# Substitutions in an antibody Fv against a CENP-V/GFA domain-containing protein

The target is a CENP-V/GFA domain-containing protein, possibly a single domain of a longer chain. The modelled binding site covers its N-terminus, several strands and the neighbouring loops.

Target sequence: MTRKLTCHCGAIELKVELSDGLNTARRCDCSYCRRRGAIMASVPLGGLTIVKGADHIALYTWGTGVAKHYFCPTCGIYTHHQRRSNPNEYGVNVGALEGVNPSKLGEIPWSDGVNHESDQPNP

Starting Fv: VH: QVQLQQSDAELVKPGASVKISCKASGYTFTNYMMHWVKQKPEQGLEWIGYIEVGKGTTKYNEKFKGKATLTADKSSSTAYMQLNSLTSEDSAVYFCKMNVLDYWGQGTTLTVSS VL: DIVMTQSQKFMSTSLGNRVSVTCKASQNVQGAVAWFQQKPGQSPKTLIYSASSRDSGVPDRFTGSGSGTDFTLTINNVQSEDLAEYFCQQDLTGTATFGGGTKLEIK

The two are predicted to dock like this:
């Protein structure tokens, strides 16, 4: 089943199919991700469609430029990313999923993004 | 254009196995999940499971663990569902389905009869 | 398992009327509900996803509402082509379950 994901202002809307529902929900403590603070869930590459705002959505990259971070430039809401460590999937911001309250998800595991091999210059 | 073409109807005996195919075209097969759904008259729809074609990862409804095995052949863009140890309760129409593109196969009717 | 219950197996109405198909989840599924239409002899078709979002090409006379455990598909201005069976589905954690279906008849 597909899910609706929106930024706060409504300028960006995605249609996503989660790989294993919210069972893939995780947090990352890498430099960028700890500042965003988003809970992310996995989506196959073909499981994400930008329904609204494809010409508006912003991209941020840093370091090697391999990781891609997408957000609404109007309201600042993080929508999805594609990481070097798993380039064959997207992560989507669970807090932006329609009908999902992150406070009701219980304990969400951390994934180590500080010293992850794929985020190092010499993999 | 996206198409999901399923194999022809099957008539099989109890205790046998069957392998239903779903040939995909019009999109990048390895980028999507393929779901399977069972429909019995008067009992509605049951989700069997999915295969994430690119990774080979599967998830099954607990009711179908041991009954169904989901596979895919990337070179032929074909998903498969094998059903084992058939009984009359397995007589149904079986669909393959893509969720995000909302395409359904035409259905494959399985009749298990002694 | 999360059980989805559609208490009405059959509903009858007249052209132009409003009908509501209900679906109740055995536990909180938040907004992770879809609605499907299946016409006789055809494969099902998605109408609504995320409880209230219409899929592409679905007429605006179809609306979905609800969250948590209680969900409703409303068909306004019923047309002859709306003669079908309607199913709800939840997929909160990736293990999908369907309601038993509601057959809509037009007098």
């Amino acid at each position: 089943m597909t899910r609706k994901l929106t930024c706060h202002c409504g300028a960006i809307e995605l249609k996503v199919e989660l790989s294993d529902g919210l069972n893939t929900a995780r947090r990352c403590d890498c430099s960028y991700c700890r500042r965003r603070g988003a809970i992310m869930a996995s989506v196959p590459l073909g499981g994400l469609t930008i329904v609204k705002g494809a010409d508006h959505i912003a991209l941020y990259t840093w370091g090697t430029g391999v990781a891609k971070h997408y957000f609404c430039p109007t309201c600042g809401i993080y929508t999805h990313h594609q990481r070097r460590s798993n380039p064959n999937e997207y992560g989507v911001n669970v807090g932006a999923l329609e009908g999902v309250n992150p406070s009701k998800l219980g304990e969400i595991p951390w994934s180590d993004g500080v010293n992850h091999e794929s985020d190092q210059p010499n993999p | 254009q996206v198409q999901l073409q399923q194999s022809d109807a099957e008539l099989v005996k109890p205790g046998a196995s069957v392998k239903i195919s779903c040939k995909a075209s019009g999109y990048t097969f390895t980028n999507y999940m393929m779901h399977w759904v069972k429909q019995k008259p008067e009992q509605g729809l049951e989700w069997i499971g999915y295969i994430e074609v690119g990774k080979g990862t599967t998830k099954y409804n607990e009711k179908f663990k041991g009954k169904a095995t989901l596979t895919a052949d990337k070179s032929s863009s074909t998903a498969y569902m094998q059903l084992n140890s058939l009984t009359s309760e397995d007589s149904a129409v079986y669909f393959c389905k893509m969720n995000v593109l909302d395409y359904w196969g035409q259905g494959t009717t399985l009749t298990v009869s002694s | 398992d999360i059980v989805m219950t559609q208490s009405q197996k059959f509903m009858s109405t007249s052209l132009g009327n409003r009908v509501s198909v209900t679906c109740k989840a055995s536990q909180n599924v938040q907004g992770a509900v879809a609605w499907f239409q299946q016409k006789p002899g055809q494969s099902p078709k998605t109408l609504i996803y995320s409880a209230s979002s219409r899929d592409s090409g679905v007429p605006d006379r179809f609306t979905g509402s609800g969250s948590g455990t209680d969900f409703t598909l409303t068909i306004n201005n019923v047309q002859s082509e709306d003669l079908a069976e309607y199913f709800c589905q939840q997929d909160l954690t990736g293990t999908a379950t369907f309601g038993g279906g509601t057959k809509l008849e037009i007098k």

Residues are numbered sequentially along each chain, without an antibody numbering scheme. Those marked heavy or light belong to the binder, and all others to the target. Every structure and every effect on binding described here is computed, and none has been measured in a laboratory.

At the start, the heavy chain meets the target around E17, S19, D20, P44, G46 and E89, while the light chain lies mainly against M1 through K4 and K15. Each variant is built from, and compared with, the best design so far, called the reference.

## Heavy M33A and heavy E52Y

What happens when a methionine in CDR-H1 shrinks to alanine and a glutamate in CDR-H2 becomes tyrosine?

Prediction: Binding is expected to be weaker, and the starting design remains the reference. Heavy M33 rests against target E17, S19 and P44, and heavy E52 also touches P44. Alanine may leave a gap that tyrosine cannot fill, but the variant cannot be placed reliably, so its contacts are unknown.

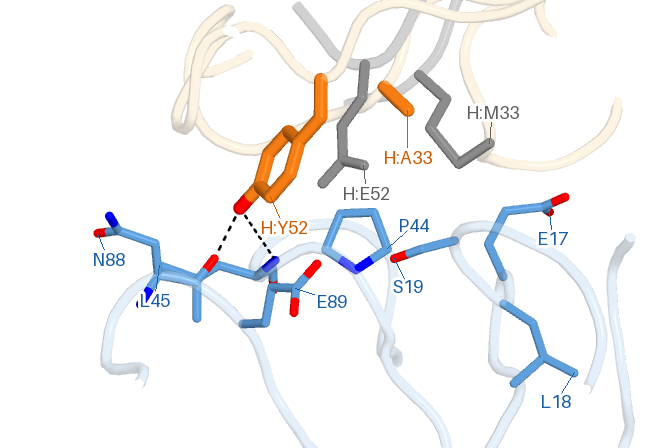
Heavy M33A and E52Y near target E17, S19 and P44, with old side chains in gray, new ones in orange and target residues in blue. Throughout, dashed lines are the polar contacts of just the one model drawn; the discussion ignores those that don't recur across predictions.

## Heavy Y32W and heavy N99H

How does the interface respond to tryptophan in CDR-H1 together with histidine in CDR-H3?

Prediction: The pair is predicted to destabilize the complex greatly and is dropped. In the reference, heavy Y32 lies on target G46, while heavy N99 touches target M1 and hydrogen bonds to E17. Both replacements are bulkier and might crowd the site, though no dependable structure of the variant is available to show it.

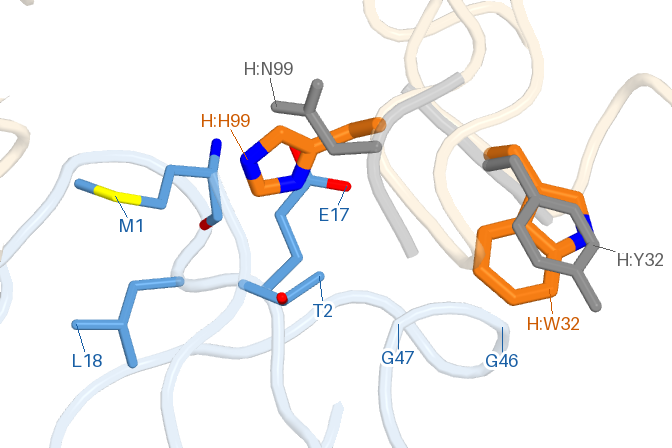
Heavy Y32W and N99H, overlaid on the reference pose, near target M1, E17 and G46.

## Heavy N99L and light Y49F

What if a CDR-H3 asparagine becomes leucine and a framework tyrosine becomes phenylalanine?

Prediction: Modelled binding is weaker, so neither substitution is kept. Light F49 touches target T2, R3, K4 and K15 just as tyrosine does. Heavy L99 still meets M1 and E17, but its hydrocarbon side chain cannot hydrogen bond to the E17 carboxylate. That loss is a plausible cause, although the two substitutions are not separated.

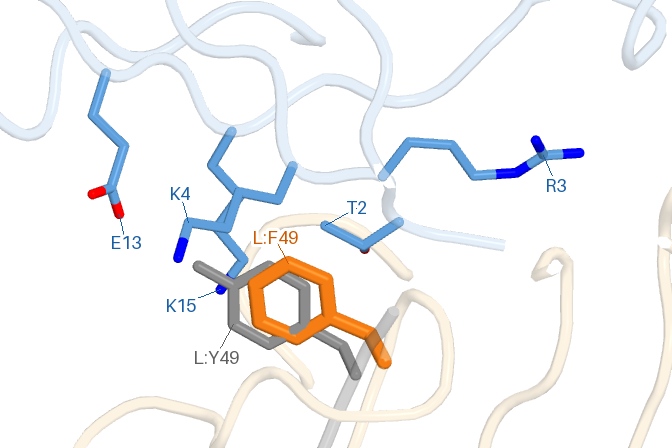
Light Y49F beside target T2, R3, K4 and K15.

## Heavy Y32F and light S50R

What follows from phenylalanine in CDR-H1 and arginine in CDR-L2?

Prediction: The reference stands, because predicted binding is much weaker. Heavy Y32 normally contacts target G46, and light S50 hydrogen bonds to the backbone of target K4. Arginine would bring positive charge close to R3 and K4, which suggests repulsion. The variant's position is uncertain, however, and the missing tyrosine hydroxyl could also matter.

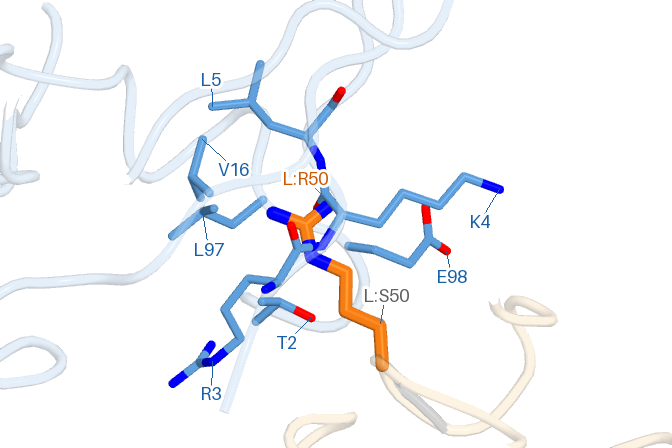
Light S50R, overlaid on the reference pose, near target R3, K4 and E98.

## Heavy N99H

What does histidine at heavy position 99 do on its own?

Prediction: It is predicted to destabilize the complex, and asparagine stays. The ring keeps contact with target M1 and E17 and gains a hydrogen bond to the M1 backbone, but the hydrogen bond to E17 disappears. Leucine loses the same bond, which suggests that this position needs a donor aimed specifically at E17.

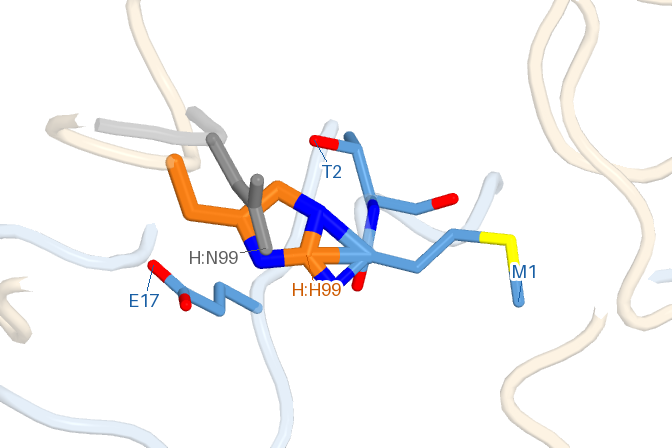
Heavy N99H with target M1, T2 and E17.

## Light S50E

How does a glutamate fare in place of this CDR-L2 serine?

Prediction: Computed binding is stronger, and light S50E enters the reference. Glutamate preserves the hydrogen bond to the target K4 backbone, adds packing against R3, K4 and E98, and forms a salt bridge with R3. A longer polar side chain seems to reach surface that serine cannot.

Elsewhere, heavy E52 gains a hydrogen bond to target S19, while light A34 loses contact with M1 and light T93 loses its backbone hydrogen bond to N23.

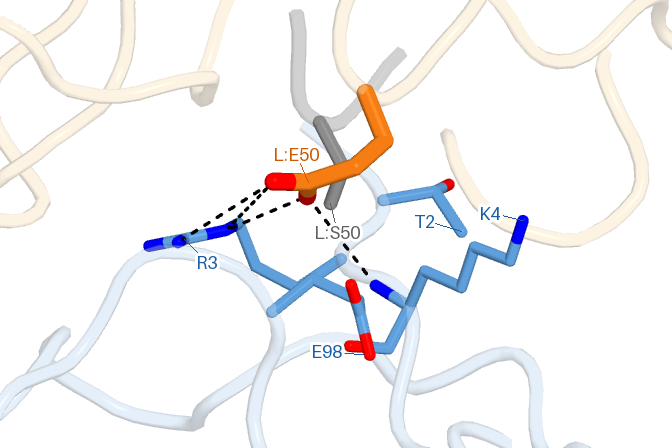
Light S50E among target R3, K4 and E98.

## Light D55Q

What is the effect of exchanging a CDR-L2 aspartate for glutamine?

Prediction: The exchange weakens predicted binding and is not carried forward. Light D55 forms a salt bridge with target K15, whereas the neutral glutamine only grazes that lysine. The likely cost is the loss of the charge pair.

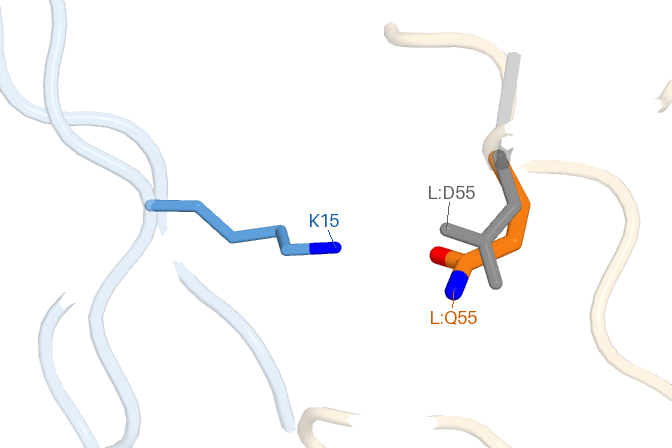
Light D55Q next to target K15.

## Heavy N31W and heavy N99I

What if two heavy-chain asparagines become tryptophan and isoleucine?

Prediction: Together they are predicted to destabilize the complex, leaving the reference unchanged. Heavy W31 keeps the contact with target L45 and the hydrogen bond to G46, which joins two backbones and needs no particular side chain. Heavy I99 touches T2 as well as M1 and E17, and light A34 regains M1. The hydrogen bond to E17 is lost again, making it the leading explanation, though tryptophan may contribute.

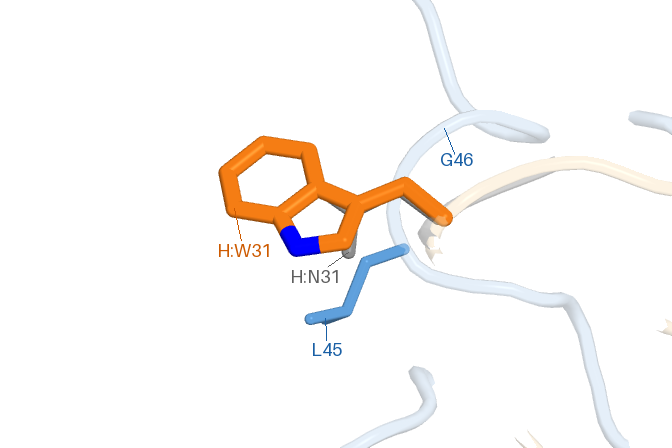
Heavy N31W beside target L45 and G46.

## Heavy Y50L and heavy V100H

How do leucine in CDR-H2 and histidine in CDR-H3 change the complex?

Prediction: Binding is predicted to be much stronger, and both substitutions join the reference. Heavy L50 gives up the tyrosine's hydrogen bond to the target S19 backbone and makes no consistent contact.

Heavy V100 touches target E17 and G47 and has a backbone hydrogen bond to K15. Histidine retains these, spreads against K15, V16 and L48, and adds a backbone hydrogen bond to E17 and a hydrogen bond to T49. Its flat, polar ring can pack and hydrogen bond at once, which may explain the gain, but this pair cannot show what leucine contributes.

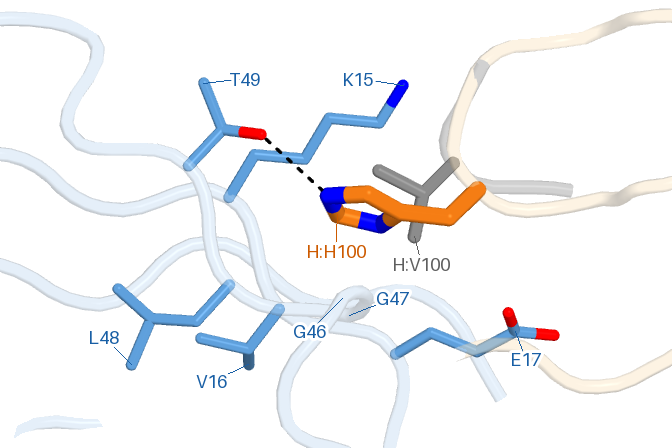
Heavy V100H with target K15, V16, E17, G47, L48 and T49.

## Heavy K55R and heavy H100V

What happens with arginine at heavy position 55 and valine back at heavy position 100?

Prediction: Expected binding is far weaker, and the variant is set aside. In the reference, heavy K55 pairs with target E89, and heavy H100 spans from K15 to T49. Arginine conserves the charge, so the loss of histidine is the more obvious suspect, but the modelled arrangement is too uncertain to confirm this.

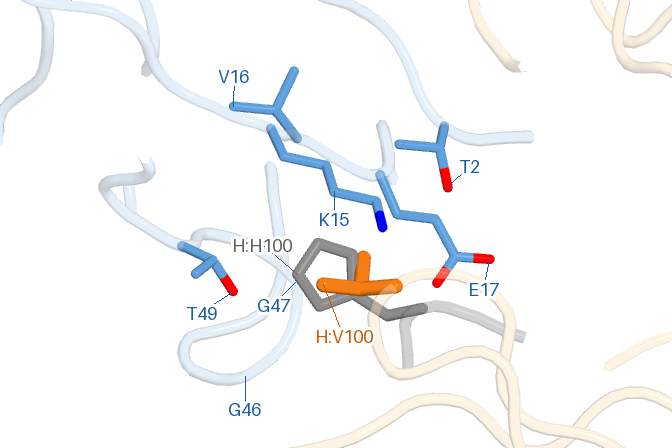
Heavy H100V near target K15, E17, G47 and T49.

## Heavy Y32F and heavy H100V

And if that valine is combined with phenylalanine at heavy position 32?

Prediction: This combination is predicted to destabilize the complex severely, so the reference holds. Heavy F32 lies on target G46 as tyrosine does. Heavy V100 keeps its backbone hydrogen bond to K15 and touches E17 and G47, but loses the packing on K15, V16 and L48 and the hydrogen bonds to E17 and T49. The visible losses are all at heavy position 100, although phenylalanine is not tested alone.

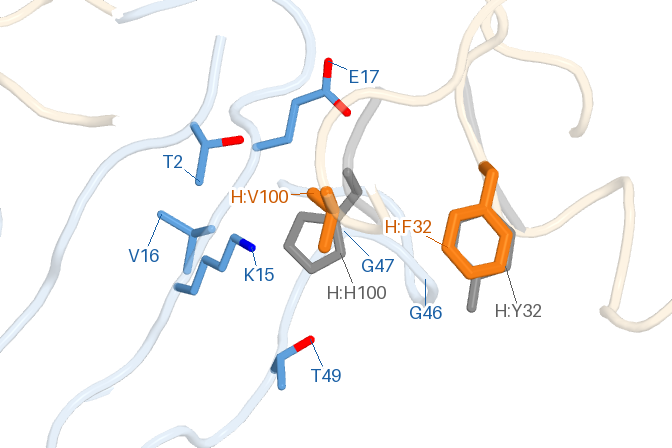
Heavy Y32F and H100V with target K15, E17, G46, G47 and T49.

## Heavy H100L

How does leucine compare with histidine when nothing else is substituted?

Prediction: Leucine gives much weaker predicted binding, and histidine is retained. Heavy L100 still contacts target K15, V16, G47 and L48 and keeps the backbone hydrogen bond to K15, while light A34 picks up M1. Missing are the contacts with E17 and the hydrogen bond to T49. This variant isolates the position and suggests that hydrophobic bulk cannot replace the shape and polarity of histidine.

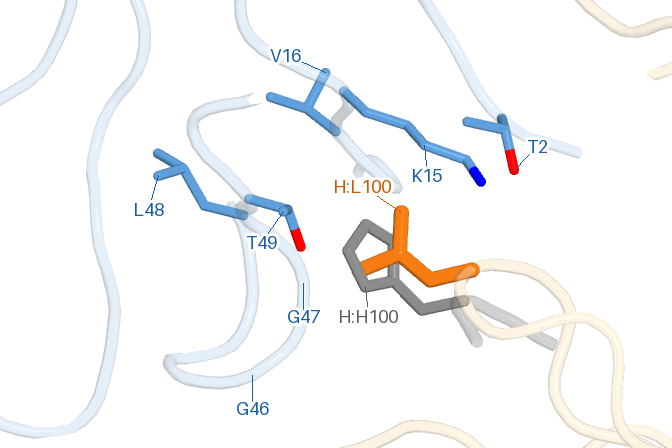
Heavy H100L among target K15, V16, G47, L48 and T49.

## Heavy H100K and light S53R

What comes of placing lysine in CDR-H3 and arginine in CDR-L2?

Prediction: Computed binding is far weaker, and both are discarded. No trustworthy placement emerges, so any explanation is tentative. Lysine removes the ring that bonds to target T49 and puts positive charge near K15. Light S53 only brushes target K4, and arginine there could also meet a like charge.

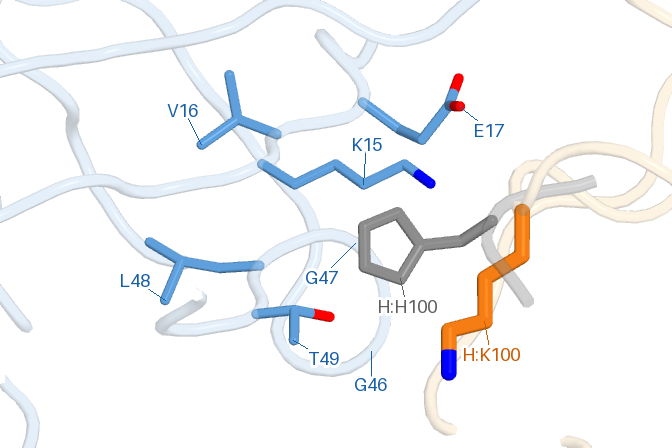
Heavy H100K near target K15, E17 and T49.

## Heavy N31D and light E50Q

What if an amide becomes an acid in CDR-H1 while an acid becomes an amide in CDR-L2?

Prediction: The pair is predicted to stabilize the complex, and this variant becomes the reference. Heavy D31 makes the same contacts with target L45 and G46 as asparagine. Light Q50 loses the salt bridge to R3 and the packing on K4, but still touches R3 and E98 and now hydrogen bonds to the backbones of both K4 and E98.

Meanwhile, light D91 takes up a salt bridge with R3 and stops packing against M1. A neutral amide may sit more comfortably beside the acidic E98, though neither substitution can be credited alone.

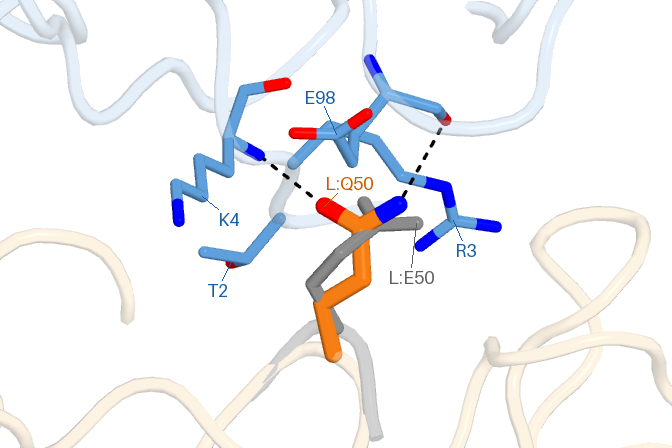
Light E50Q with target R3, K4 and E98.

## Heavy G54W and heavy H100F

How does the site receive tryptophan in CDR-H2 and phenylalanine in CDR-H3?

Prediction: Modelled binding is much weaker, and the reference is kept. Heavy G54 scarcely reaches target P87, whereas tryptophan contacts P44, N88 and E89. Nearby, heavy E52 loses its hold on S19 and P44.

Heavy F100 touches G46, L48 and T49, but leaves the K15 to E17 strand and cannot supply histidine's hydrogen bond to T49. These losses appear to outweigh the gains, which also include light Y49 against R3 and light D91 against M1.

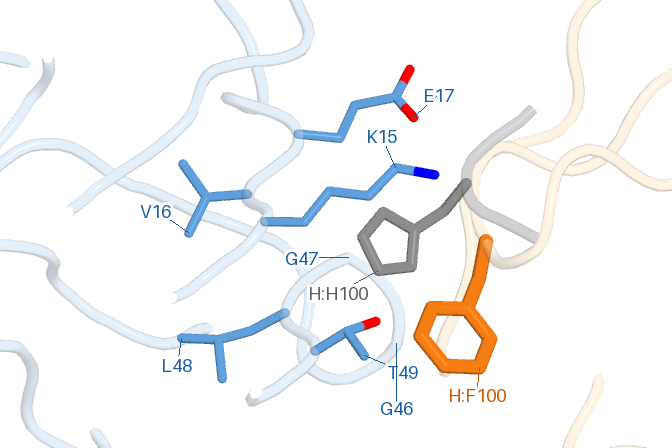
Heavy H100F with target K15, E17, G46, L48 and T49.

## Heavy K55R

What does arginine at heavy position 55 do by itself?

Prediction: Binding is predicted to be essentially unchanged, so lysine stays. Both side chains rest against target P87 and form a salt bridge with E89, and either positive group seems to serve. This supports the inference that the earlier pairing of heavy K55R with heavy H100V suffers mainly from losing histidine.

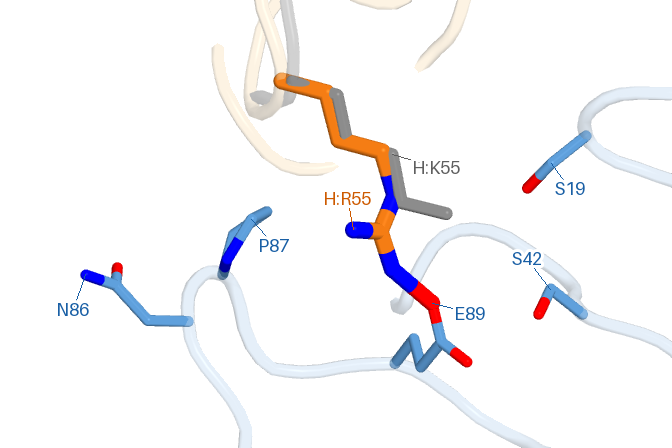
Heavy K55R beside target P87 and E89.

## Heavy G54R and light D91L

What results from arginine in CDR-H2 together with leucine in CDR-L3?

Prediction: The substitutions are predicted to destabilize the complex greatly, and neither is adopted. Light D91 holds target R3 through a backbone hydrogen bond and a salt bridge, and leucine cannot supply the charge. Arginine also adds bulk where heavy G54 only skims P87. Either could be responsible, since the variant's binding geometry is unresolved.

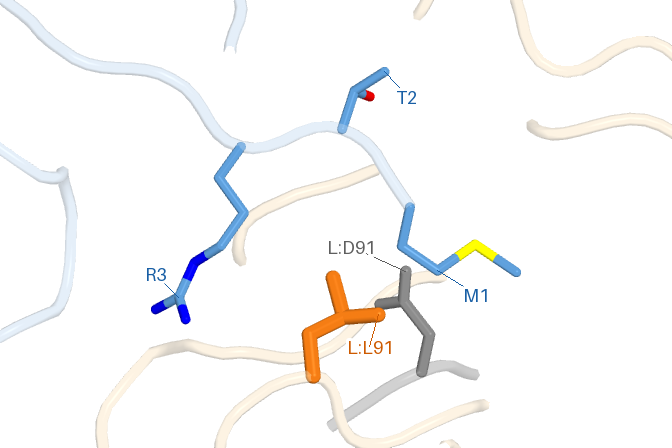
Light D91L near target M1, T2 and R3.

## The resulting design and what the target favors

The best design carries heavy N31D, Y50L and V100H, plus light S50Q, reached by way of glutamate. Its predicted binding is much stronger than that of the starting Fv, and its interface is modelled with confidence.

Final Fv: VH: QVQLQQSDAELVKPGASVKISCKASGYTFTDYMMHWVKQKPEQGLEWIGLIEVGKGTTKYNEKFKGKATLTADKSSSTAYMQLNSLTSEDSAVYFCKMNHLDYWGQGTTLTVSS VL: DIVMTQSQKFMSTSLGNRVSVTCKASQNVQGAVAWFQQKPGQSPKTLIYQASSRDSGVPDRFTGSGSGTDFTLTINNVQSEDLAEYFCQQDLTGTATFGGGTKLEIK

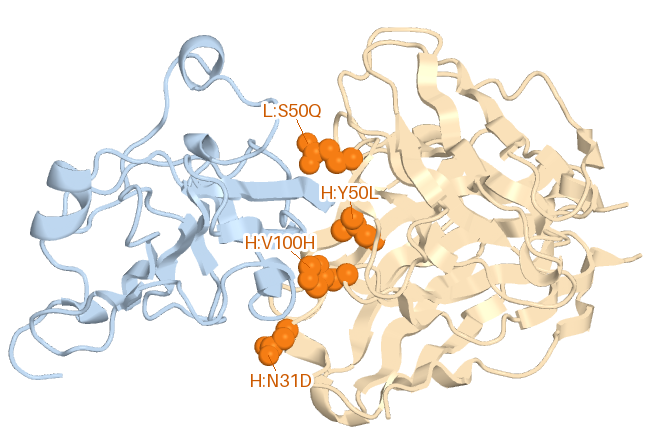
The whole final complex, with the target in pale blue, the binder in pale orange and the side chains that differ from the start as orange spheres.

What, then, does this target want from a binder? The predictions favor polar side chains in CDR-H3 that both fit and hydrogen bond. Histidine at heavy 100 lies across target K15 to E17, G47 and L48 and bonds to T49, while asparagine at heavy 99 bonds to T2 and E17. Every variant that replaces either has weaker predicted binding.

On the light chain, the predictions favor aspartate at position 55 for target K15, and glutamine or glutamate at position 50 to reach R3, E98 and the K4 backbone. Heavy 55 accepts lysine or arginine opposite E89. Keeping light D91, heavy Y32, heavy M33, heavy E52 and heavy G54 also looks prudent, although that evidence comes only from paired substitutions, as does the support for heavy D31 and heavy L50. Heavy H35 and heavy K59 engage target E17 and D20 but are never varied.

The predictions argue against trading the CDR-H3 hydrogen bonds for hydrophobic bulk, neutralizing the partner of target K15 and, less certainly, adding positive charge near target R3, K4 or K15.